An antibody Fv against a GNAT family acetyltransferase

A leucine sits on a helix among acidic side chains, a greasy spot on a largely negative surface. It marks the site studied here, on a GNAT family acetyltransferase from Oscillospiraceae, and the sequence shown may be just one domain of that protein. All structures are computed, and every change in binding reflects how a prediction rates the interface, with nothing measured.

Target sequence: MFDMQKLVYFTEGNRFAGSHSEGGGLIRYRVEPDRENEKLLAWCWHEDLCFERAKEKSEESFPLTQEGLDALVLWLQERFEEHT

Starting antibody: VH: EVQLVESGPALVKPTQTLTLTCSFSGFSLSTSVIIASWIRQPPGKALEWLALILPLTKSDYITYSSSLKTRLTISKDTSKSQVVLTMTNMDPVDTATYYCARLLFIAESFILSFALWGRGTLVTVSS VL: QPVLTQPPSASGTPGQRVTISCSGSSSNSGFRSVSWYQQVPGTAPKLLIYGDDKRASGVPDRFSGSKSATSASLAISGLQSEDEADYYCAAFGFKKRLRIVFGGGTKLTVL

Structure prediction before any mutation:
Amino acid sequence: MFDMQKLVYFTEGNRFAGSHSEGGGLIRYRVEPDRENEKLLAWCWHEDLCFERAKEKSEESFPLTQEGLDALVLWLQERFEEHT
Amino acid sequence: EVQLVESGPALVKPTQTLTLTCSFSGFSLSTSVIIASWIRQPPGKALEWLALILPLTKSDYITYSSSLKTRLTISKDTSKSQVVLTMTNMDPVDTATYYCARLLFIAESFILSFALWGRGTLVTVSS
Amino acid sequence: QPVLTQPPSASGTPGQRVTISCSGSSSNSGFRSVSWYQQVPGTAPKLLIYGDDKRASGVPDRFSGSKSATSASLAISGLQSEDEADYYCAAFGFKKRLRIVFGGGTKLTVL
Repeated sequence: MFDMQKLVYFTEGNRFAGSHSEGGGLIRYRVEPDRENEKLLAWCWHEDLCFERAKEKSEESFPLTQEGLDALVLWLQERFEEHT
Repeated sequence: EVQLVESGPALVKPTQTLTLTCSFSGFSLSTSVIIASWIRQPPGKALEWLALILPLTKSDYITYSSSLKTRLTISKDTSKSQVVLTMTNMDPVDTATYYCARLLFIAESFILSFALWGRGTLVTVSS
Repeated sequence: QPVLTQPPSASGTPGQRVTISCSGSSSNSGFRSVSWYQQVPGTAPKLLIYGDDKRASGVPDRFSGSKSATSASLAISGLQSEDEADYYCAAFGFKKRLRIVFGGGTKLTVL
């Protein structure tokens, strides 16, 4: 499954970046809390480049809740499966 | 407490388009995540999954049953906390009880289940 | 497209153990988890088991689920008359896209 931090990591204000590769496919992702608006902000891309250099990013927003974090992971899985 | 209620016509004529609405109460789509699905059951027969929607802010994730994909459209109305299913070209074989349900996803163990069901609404397709 | 096969019927007497199988849910077919639903005639289905072996809230511990490489099973021990219902398995997974399939259902009769 995708490498991901627990909800408390984000409610404490920390940012996370990860990647997953399988069967020749690659997804990289970044997750940031927006505590003021109670959101999780997420980006993912398939280029083997860092966040700042990647040109083709997908973006999504989720509630800063356990249900939102679970949906974020489901979103990453689907973005990976759709690309590969 | 979250509840789901299906609404729509009880009778539809062959070739007409069916529109069903699933209303969710006890939450807000702007502050909560829900994965909604439609399932049907012809009288005396098995359950058949139709479609699901994961409402997102940029682009909803939507998946349809492969056998019915060309006839189905699922969408959301976040202002009303509703999910809508449209099924075109109805035929008597489409007579069934139509259920909406909430899927629960647990990311850590990658588990999906139909955790909560509406009571269902019977749709009869007849001349 | 994979098909989930259940026996069309099962029966037992009160106090016995009954097992209902669900074939075709193997991980080789891209399915990750199985869930089980009870449907009392005239009512909507109700979640019994999720994640292969986990009981939903309020489900008695005489209901249990298991999964092997080739099939899943629902077991009901200490069978009671109120267990008379239809039972469905469902399989969930990703193989190119999200896939959700129900079994054909099993009518359980308590004799």

Heavy-chain residues carry the prefix H:, light-chain residues L:, and target residues none. Numbering runs sequentially along each chain, without an antibody numbering scheme.

The leucine is L74, on a helical face running from E67 to E82, next to a strand spanning E59 to P63. In the starting model, CDR-H2 lies along the strand, while CDR-H3 and CDR-L3 meet the helix. Each variant is made from the best design so far and compared with it.

What happens with H:F105→R in CDR-H3? The modelled interaction gets much weaker, and the starting design stays. The phenylalanine rests against D70 and L74, whereas the arginine variant cannot be placed on the target with confidence. A positive charge might seem to suit D70, but the ring's nonpolar cover for L74 probably matters more.

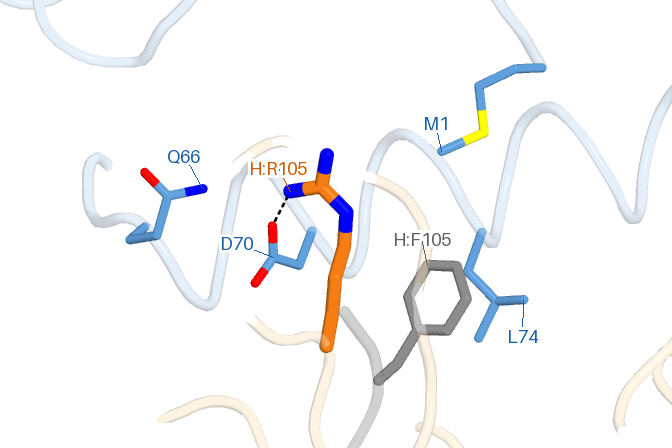
H:F105→R is shown with M1, Q66, D70 and L74, with the old side chain gray, the new one orange and target residues blue. Here and below, any dashes link polar atoms that lie close in one sampled model; the text goes by what most predictions agree on, which may be fewer bonds.

How does L:F94→D in CDR-L3 fare? It ranks about the same and is not kept. The ring lies against L74, Q77, E78 and E81, while aspartate holds no steady contact. H:V33 leaves A71, H:F105 leaves D70, and the salt bridge from H:R102 to E67 disappears. New packing of H:L56 on W75 and L:K96 on E81 may compensate.

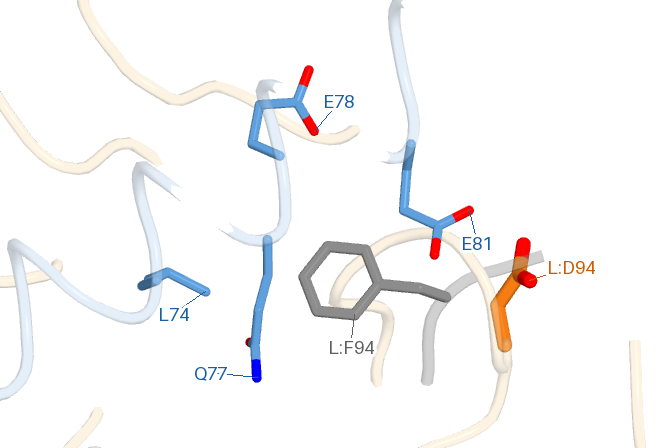
L:F94→D is shown with L74, Q77, E78 and E81.

What does H:S59→M do in CDR-H2? The prediction hardly moves, so serine stays. Serine only grazes E60, and the methionine version forms a backbone hydrogen bond to it. That bond needs no particular side chain, which may be why the extra bulk brings nothing.

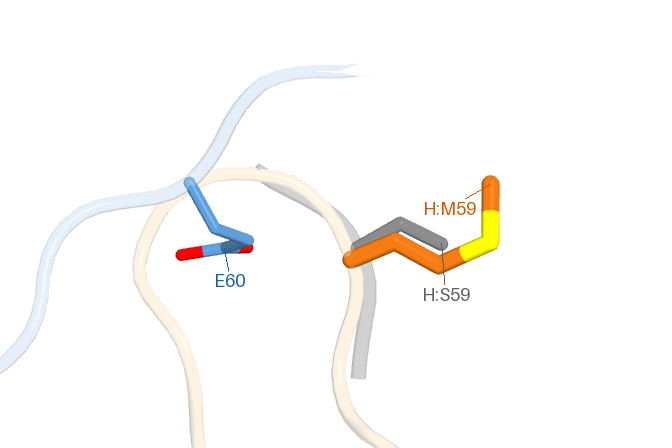
H:S59→M is shown with E60.

Where does H:L103→D in CDR-H3 lead? It gives a predicted loss and is dropped. Neither residue has a lasting contact with the target, though H:V33 loses its packing on A71. The contacts explain little, but a charge here may disturb the loop or be unwelcome near an acidic surface.

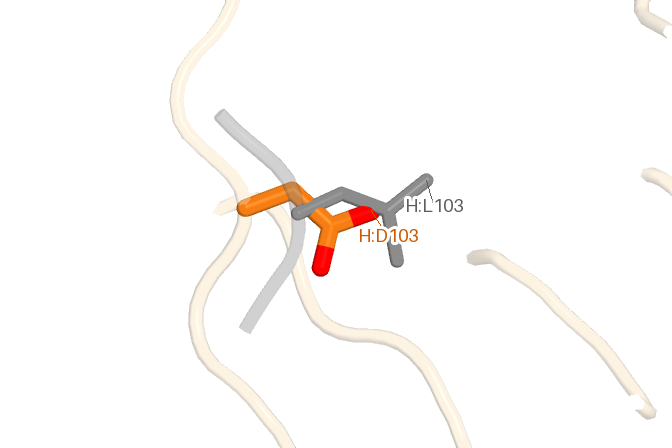
H:L103→D is shown, with no target residue near enough to draw.

What comes of H:P55→V in CDR-H2? This variant comes out ahead in the prediction and becomes the best design so far. Neither proline nor valine steadily touches the target, so direct contacts do not account for the gain. Removing proline's backbone constraint may help the loop settle along the strand.

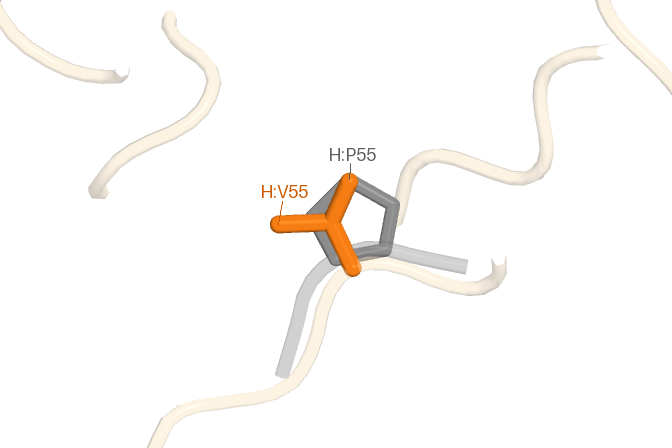
H:P55→V is shown, with no target residue near enough to draw.

How does H:F105→W in CDR-H3 compare? It ranks worse, and phenylalanine stays. Tryptophan still packs on D70 and L74 and adds a hydrogen bond to the backbone of D70, while H:Y61 gains one to E78. The extra bonds do not bring a better result, perhaps because the larger ring fits less comfortably. Together with the arginine result, this suggests a preference for a modest nonpolar ring.

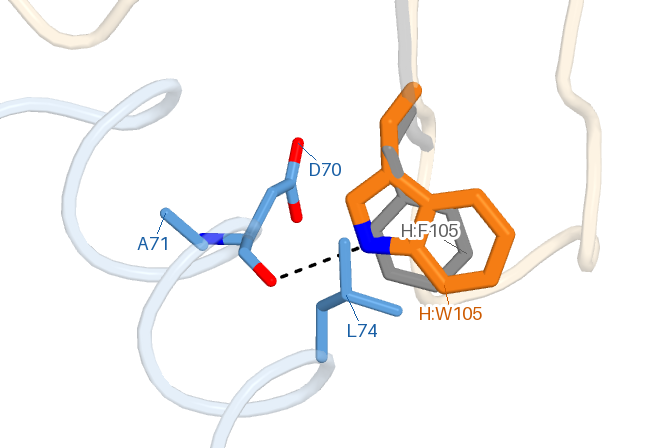
H:F105→W is shown with D70, A71 and L74.

What follows from pairing H:L56→V in CDR-H2 with H:I106→Q in CDR-H3? The modelled interaction weakens, and neither is kept. Valine still meets E60 and F62, and position H:106 only brushes D70 with either side chain. However, H:T57 loses a hydrogen bond to E60 and H:K58 stops packing on it. The shorter valine may unsettle the loop, though the two mutations cannot be judged separately.

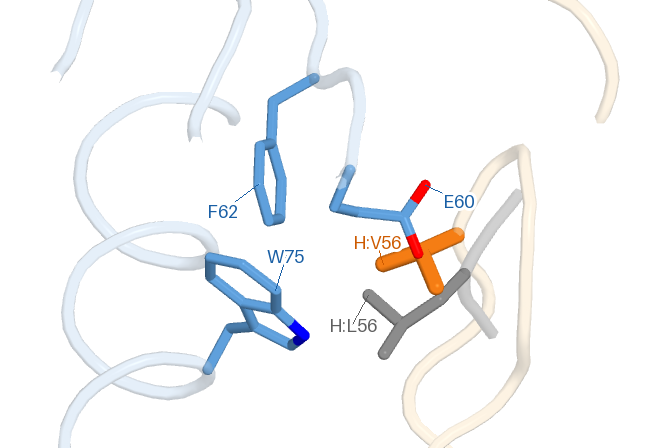
H:L56→V is shown with E60, F62 and W75.

What is the effect of H:I35→L in CDR-H1? The result is a predicted gain, and the mutation is carried forward. Isoleucine hardly reaches L74, while leucine packs against it. H:Y61 also settles on L74, H:L56 reaches W75, and H:K58 forms a salt bridge with E59. Leucine branches farther from the backbone, which plausibly puts its methyl groups where they can cover the target's leucine.

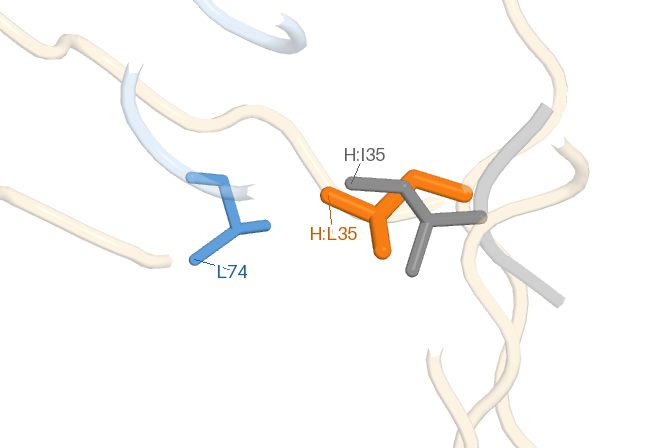
H:I35→L is shown with L74.

How do H:K58→N in CDR-H2 and H:F110→Q in CDR-H3 fare together? They finish about level in the prediction and are set aside. Asparagine trades the salt bridge with E59 for a hydrogen bond to its backbone, and keeps the backbone bond to E60. Glutamine still packs on M1 and hydrogen-bonds to Q77, where the ring had packed.

Elsewhere, L:K96 bonds to the backbone of T84 and L:R97 pairs with E82, while H:T57 loses a bond to E60 and H:Y61 leaves L74. These exchanges may roughly cancel.

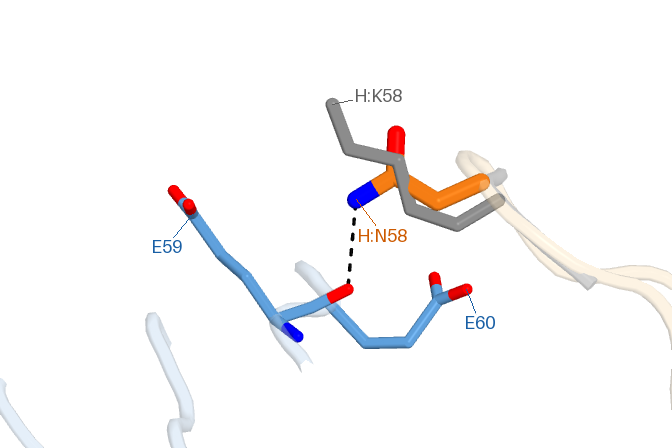
H:K58→N is shown with E59 and E60.

What happens with H:L56→G in CDR-H2? It brings a large predicted loss and is discarded. Leucine lies against E60, F62 and W75, and glycine keeps none of these contacts. H:T57 loses its hydrogen bonds to E60 and packs on F62, H:L54 shifts from L74 to A71, and H:S59 picks up a bond to E60. The leucine appears to anchor the loop between strand and helix, and glycine's flexibility may add to the damage.

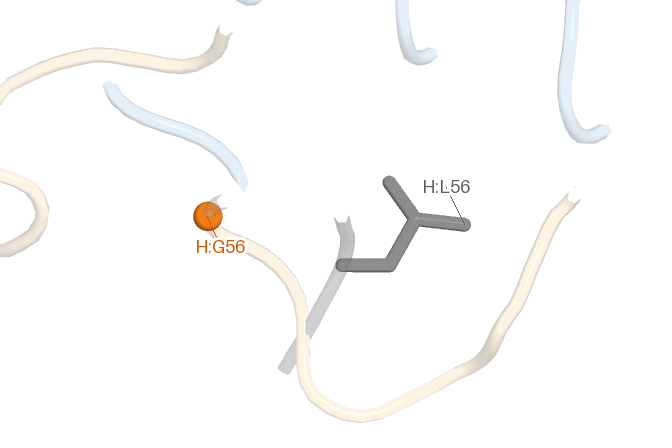
H:L56→G is shown with the old binder laid onto the new pose and no target residue near enough to draw.

What about H:L35→I in CDR-H1 combined with H:S109→N in CDR-H3? The ranking is essentially unchanged, and the pair is not adopted. Restoring isoleucine gives up most of the contact with L74, and H:Y61 leaves it too. Asparagine just skims M1, where serine had no steady contact. Since leucine ranked better earlier, asparagine may be offsetting its removal, but it is not tested alone.

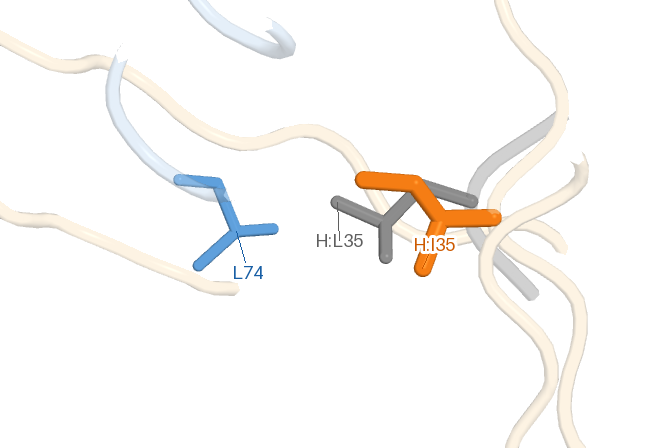
H:L35→I is shown with L74.

Where does H:L54→M in CDR-H2 land? There is no clear predicted change, so leucine remains. Leucine packs on L74 at this stage, and methionine spreads across A71, L74 and W75. H:T57 gains contact with S61, but H:L56 leaves W75 and H:Y61 leaves L74. Methionine seems mainly to take over surface that its neighbours already covered.

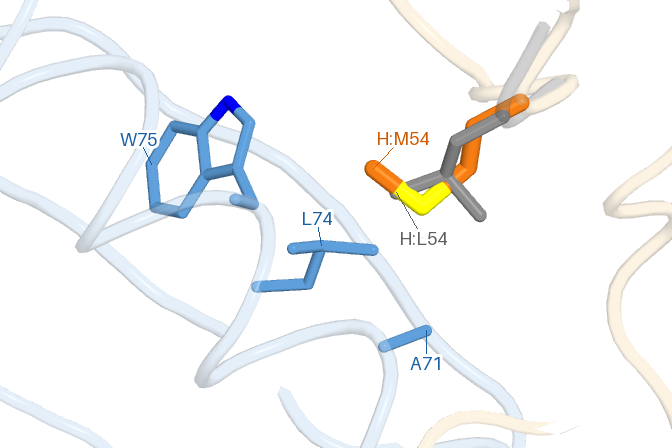
H:L54→M is shown with A71, L74 and W75.

What results from H:S109→N in CDR-H3 together with L:F92→W in CDR-L3? The modelled interaction gets stronger, and both mutations join the best design so far. Neither position holds a steady target contact before or after. H:T57 now packs on S61, L:F94 packs on E78, and L:K96 bonds to the backbone of E82, while the salt bridge from H:K58 to E59 and the contact of H:Y61 with L74 are lost. The benefit may come from loop positioning, and it cannot be assigned to either mutation.

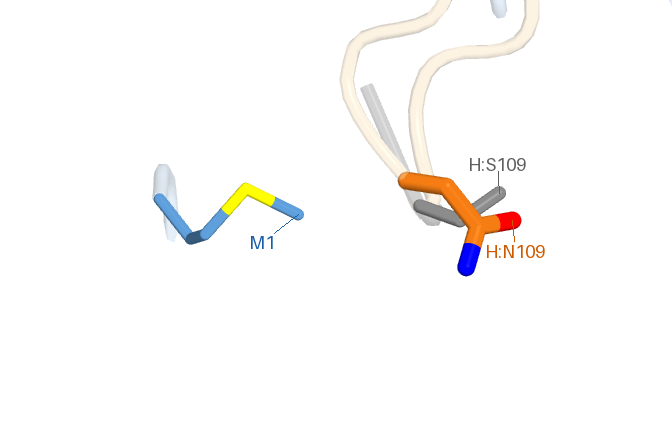
H:S109→N is shown with M1.

How does H:S32→Y in CDR-H1 perform? It ranks about even and is left out. Serine lightly touches P63 and E67, and tyrosine packs on E67. Laying a ring against this charged residue apparently adds little.

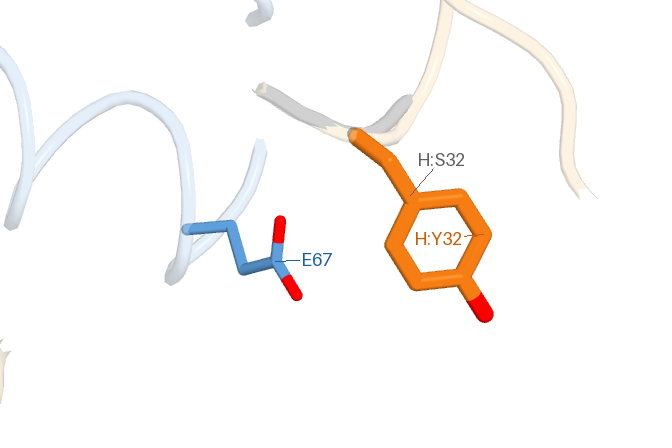
H:S32→Y is shown with E67.

What do H:R102→Y in CDR-H3 and L:F94→P in CDR-L3 do together? The variant comes out behind in the prediction and is dropped. The salt bridge to E67 goes, as does the ring's packing on Q77, E78 and E81, and neither new residue holds a contact. L:L98 reaches L74, but H:L35 leaves it, and H:T31 and H:V33 lose their backbone bonds to T65 and E67.

The earlier L:F94→D variant lost both the ring and the salt bridge with no clear predicted cost. Tyrosine's bulk or proline's rigidity may therefore be shifting the loops, though neither is isolated here.

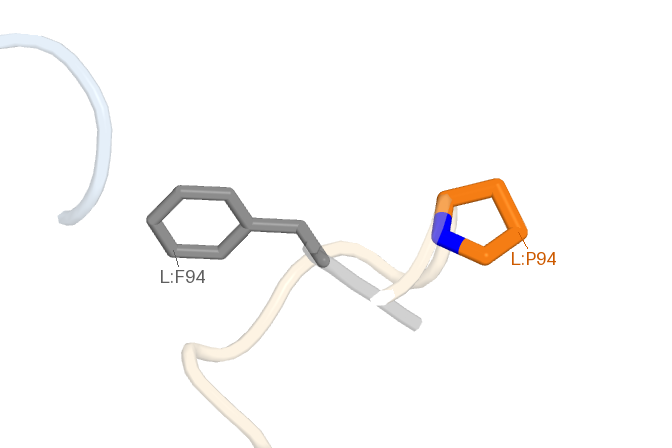
L:F94→P is shown with the old binder laid onto the new pose and no target residue near enough to draw.

What is the outcome of H:F110→T in CDR-H3? Predicted binding weakens, and phenylalanine is retained. The ring spans M1, V73 and Q77, while threonine scarcely reaches Q77. A new salt bridge from L:R32 to E81 does not make up the difference. Glutamine, which still reached M1, was tolerated in a paired variant, so reach may matter more than aromatic character.

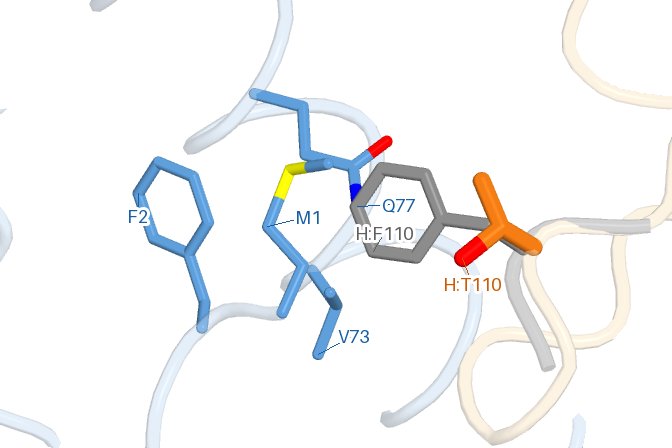
H:F110→T is shown with M1, F2, V73 and Q77.

What does H:S30→H do in CDR-H1? The modelled interaction holds steady, and serine stays. Serine has only a glancing contact with P63, whereas histidine hydrogen-bonds to E38, outside the main site. H:F105 also gains packing on V73. A bond at the rim probably competes with water and so offers little.

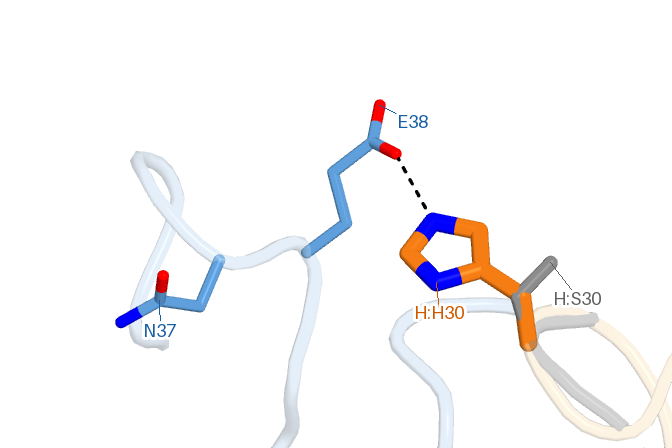
H:S30→H is shown with N37 and E38.

The best design overall carries H:I35→L, H:P55→V, H:S109→N and L:F92→W. It ranks far better than the start, and its interface is predicted with confidence.

Final antibody: VH: EVQLVESGPALVKPTQTLTLTCSFSGFSLSTSVILASWIRQPPGKALEWLALILVLTKSDYITYSSSLKTRLTISKDTSKSQVVLTMTNMDPVDTATYYCARLLFIAENFILSFALWGRGTLVTVSS VL: QPVLTQPPSASGTPGQRVTISCSGSSSNSGFRSVSWYQQVPGTAPKLLIYGDDKRASGVPDRFSGSKSATSASLAISGLQSEDEADYYCAAWGFKKRLRIVFGGGTKLTVL

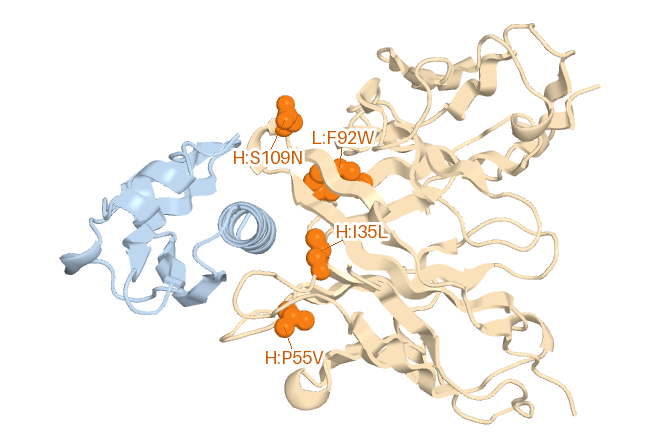
The final complex is shown with the target pale blue, the binder pale orange and the side chains that differ from the start as orange spheres.

The predictions favor a binder that covers the target's nonpolar patches with well-fitted side chains. Around L74, they favor phenylalanine at H:105, leucine at H:35, and leucine or methionine at H:54. H:56 suits a leucine resting on E60 and F62, and H:110 a side chain long enough to reach M1 and Q77.

Backbone hydrogen bonds frame this core, from H:T57, H:K58 and H:S59 to E60, H:T31 to T65, H:V33 to E67 and H:A107 to D70. H:R102 and L:R97 pair with E67 and E82, although salt bridges come and go without reliably tracking the ranking. Away from direct contact, the predictions favor valine at H:55 and the combination of H:N109 with L:W92.

They argue against arginine or tryptophan at H:105, glycine at H:56, threonine at H:110 and aspartate at H:103. They also disfavor H:V56 paired with H:Q106, and H:Y102 paired with L:P94. Added contacts at the rim bring little predicted benefit, so the fit around L74 and F62 deserves attention first.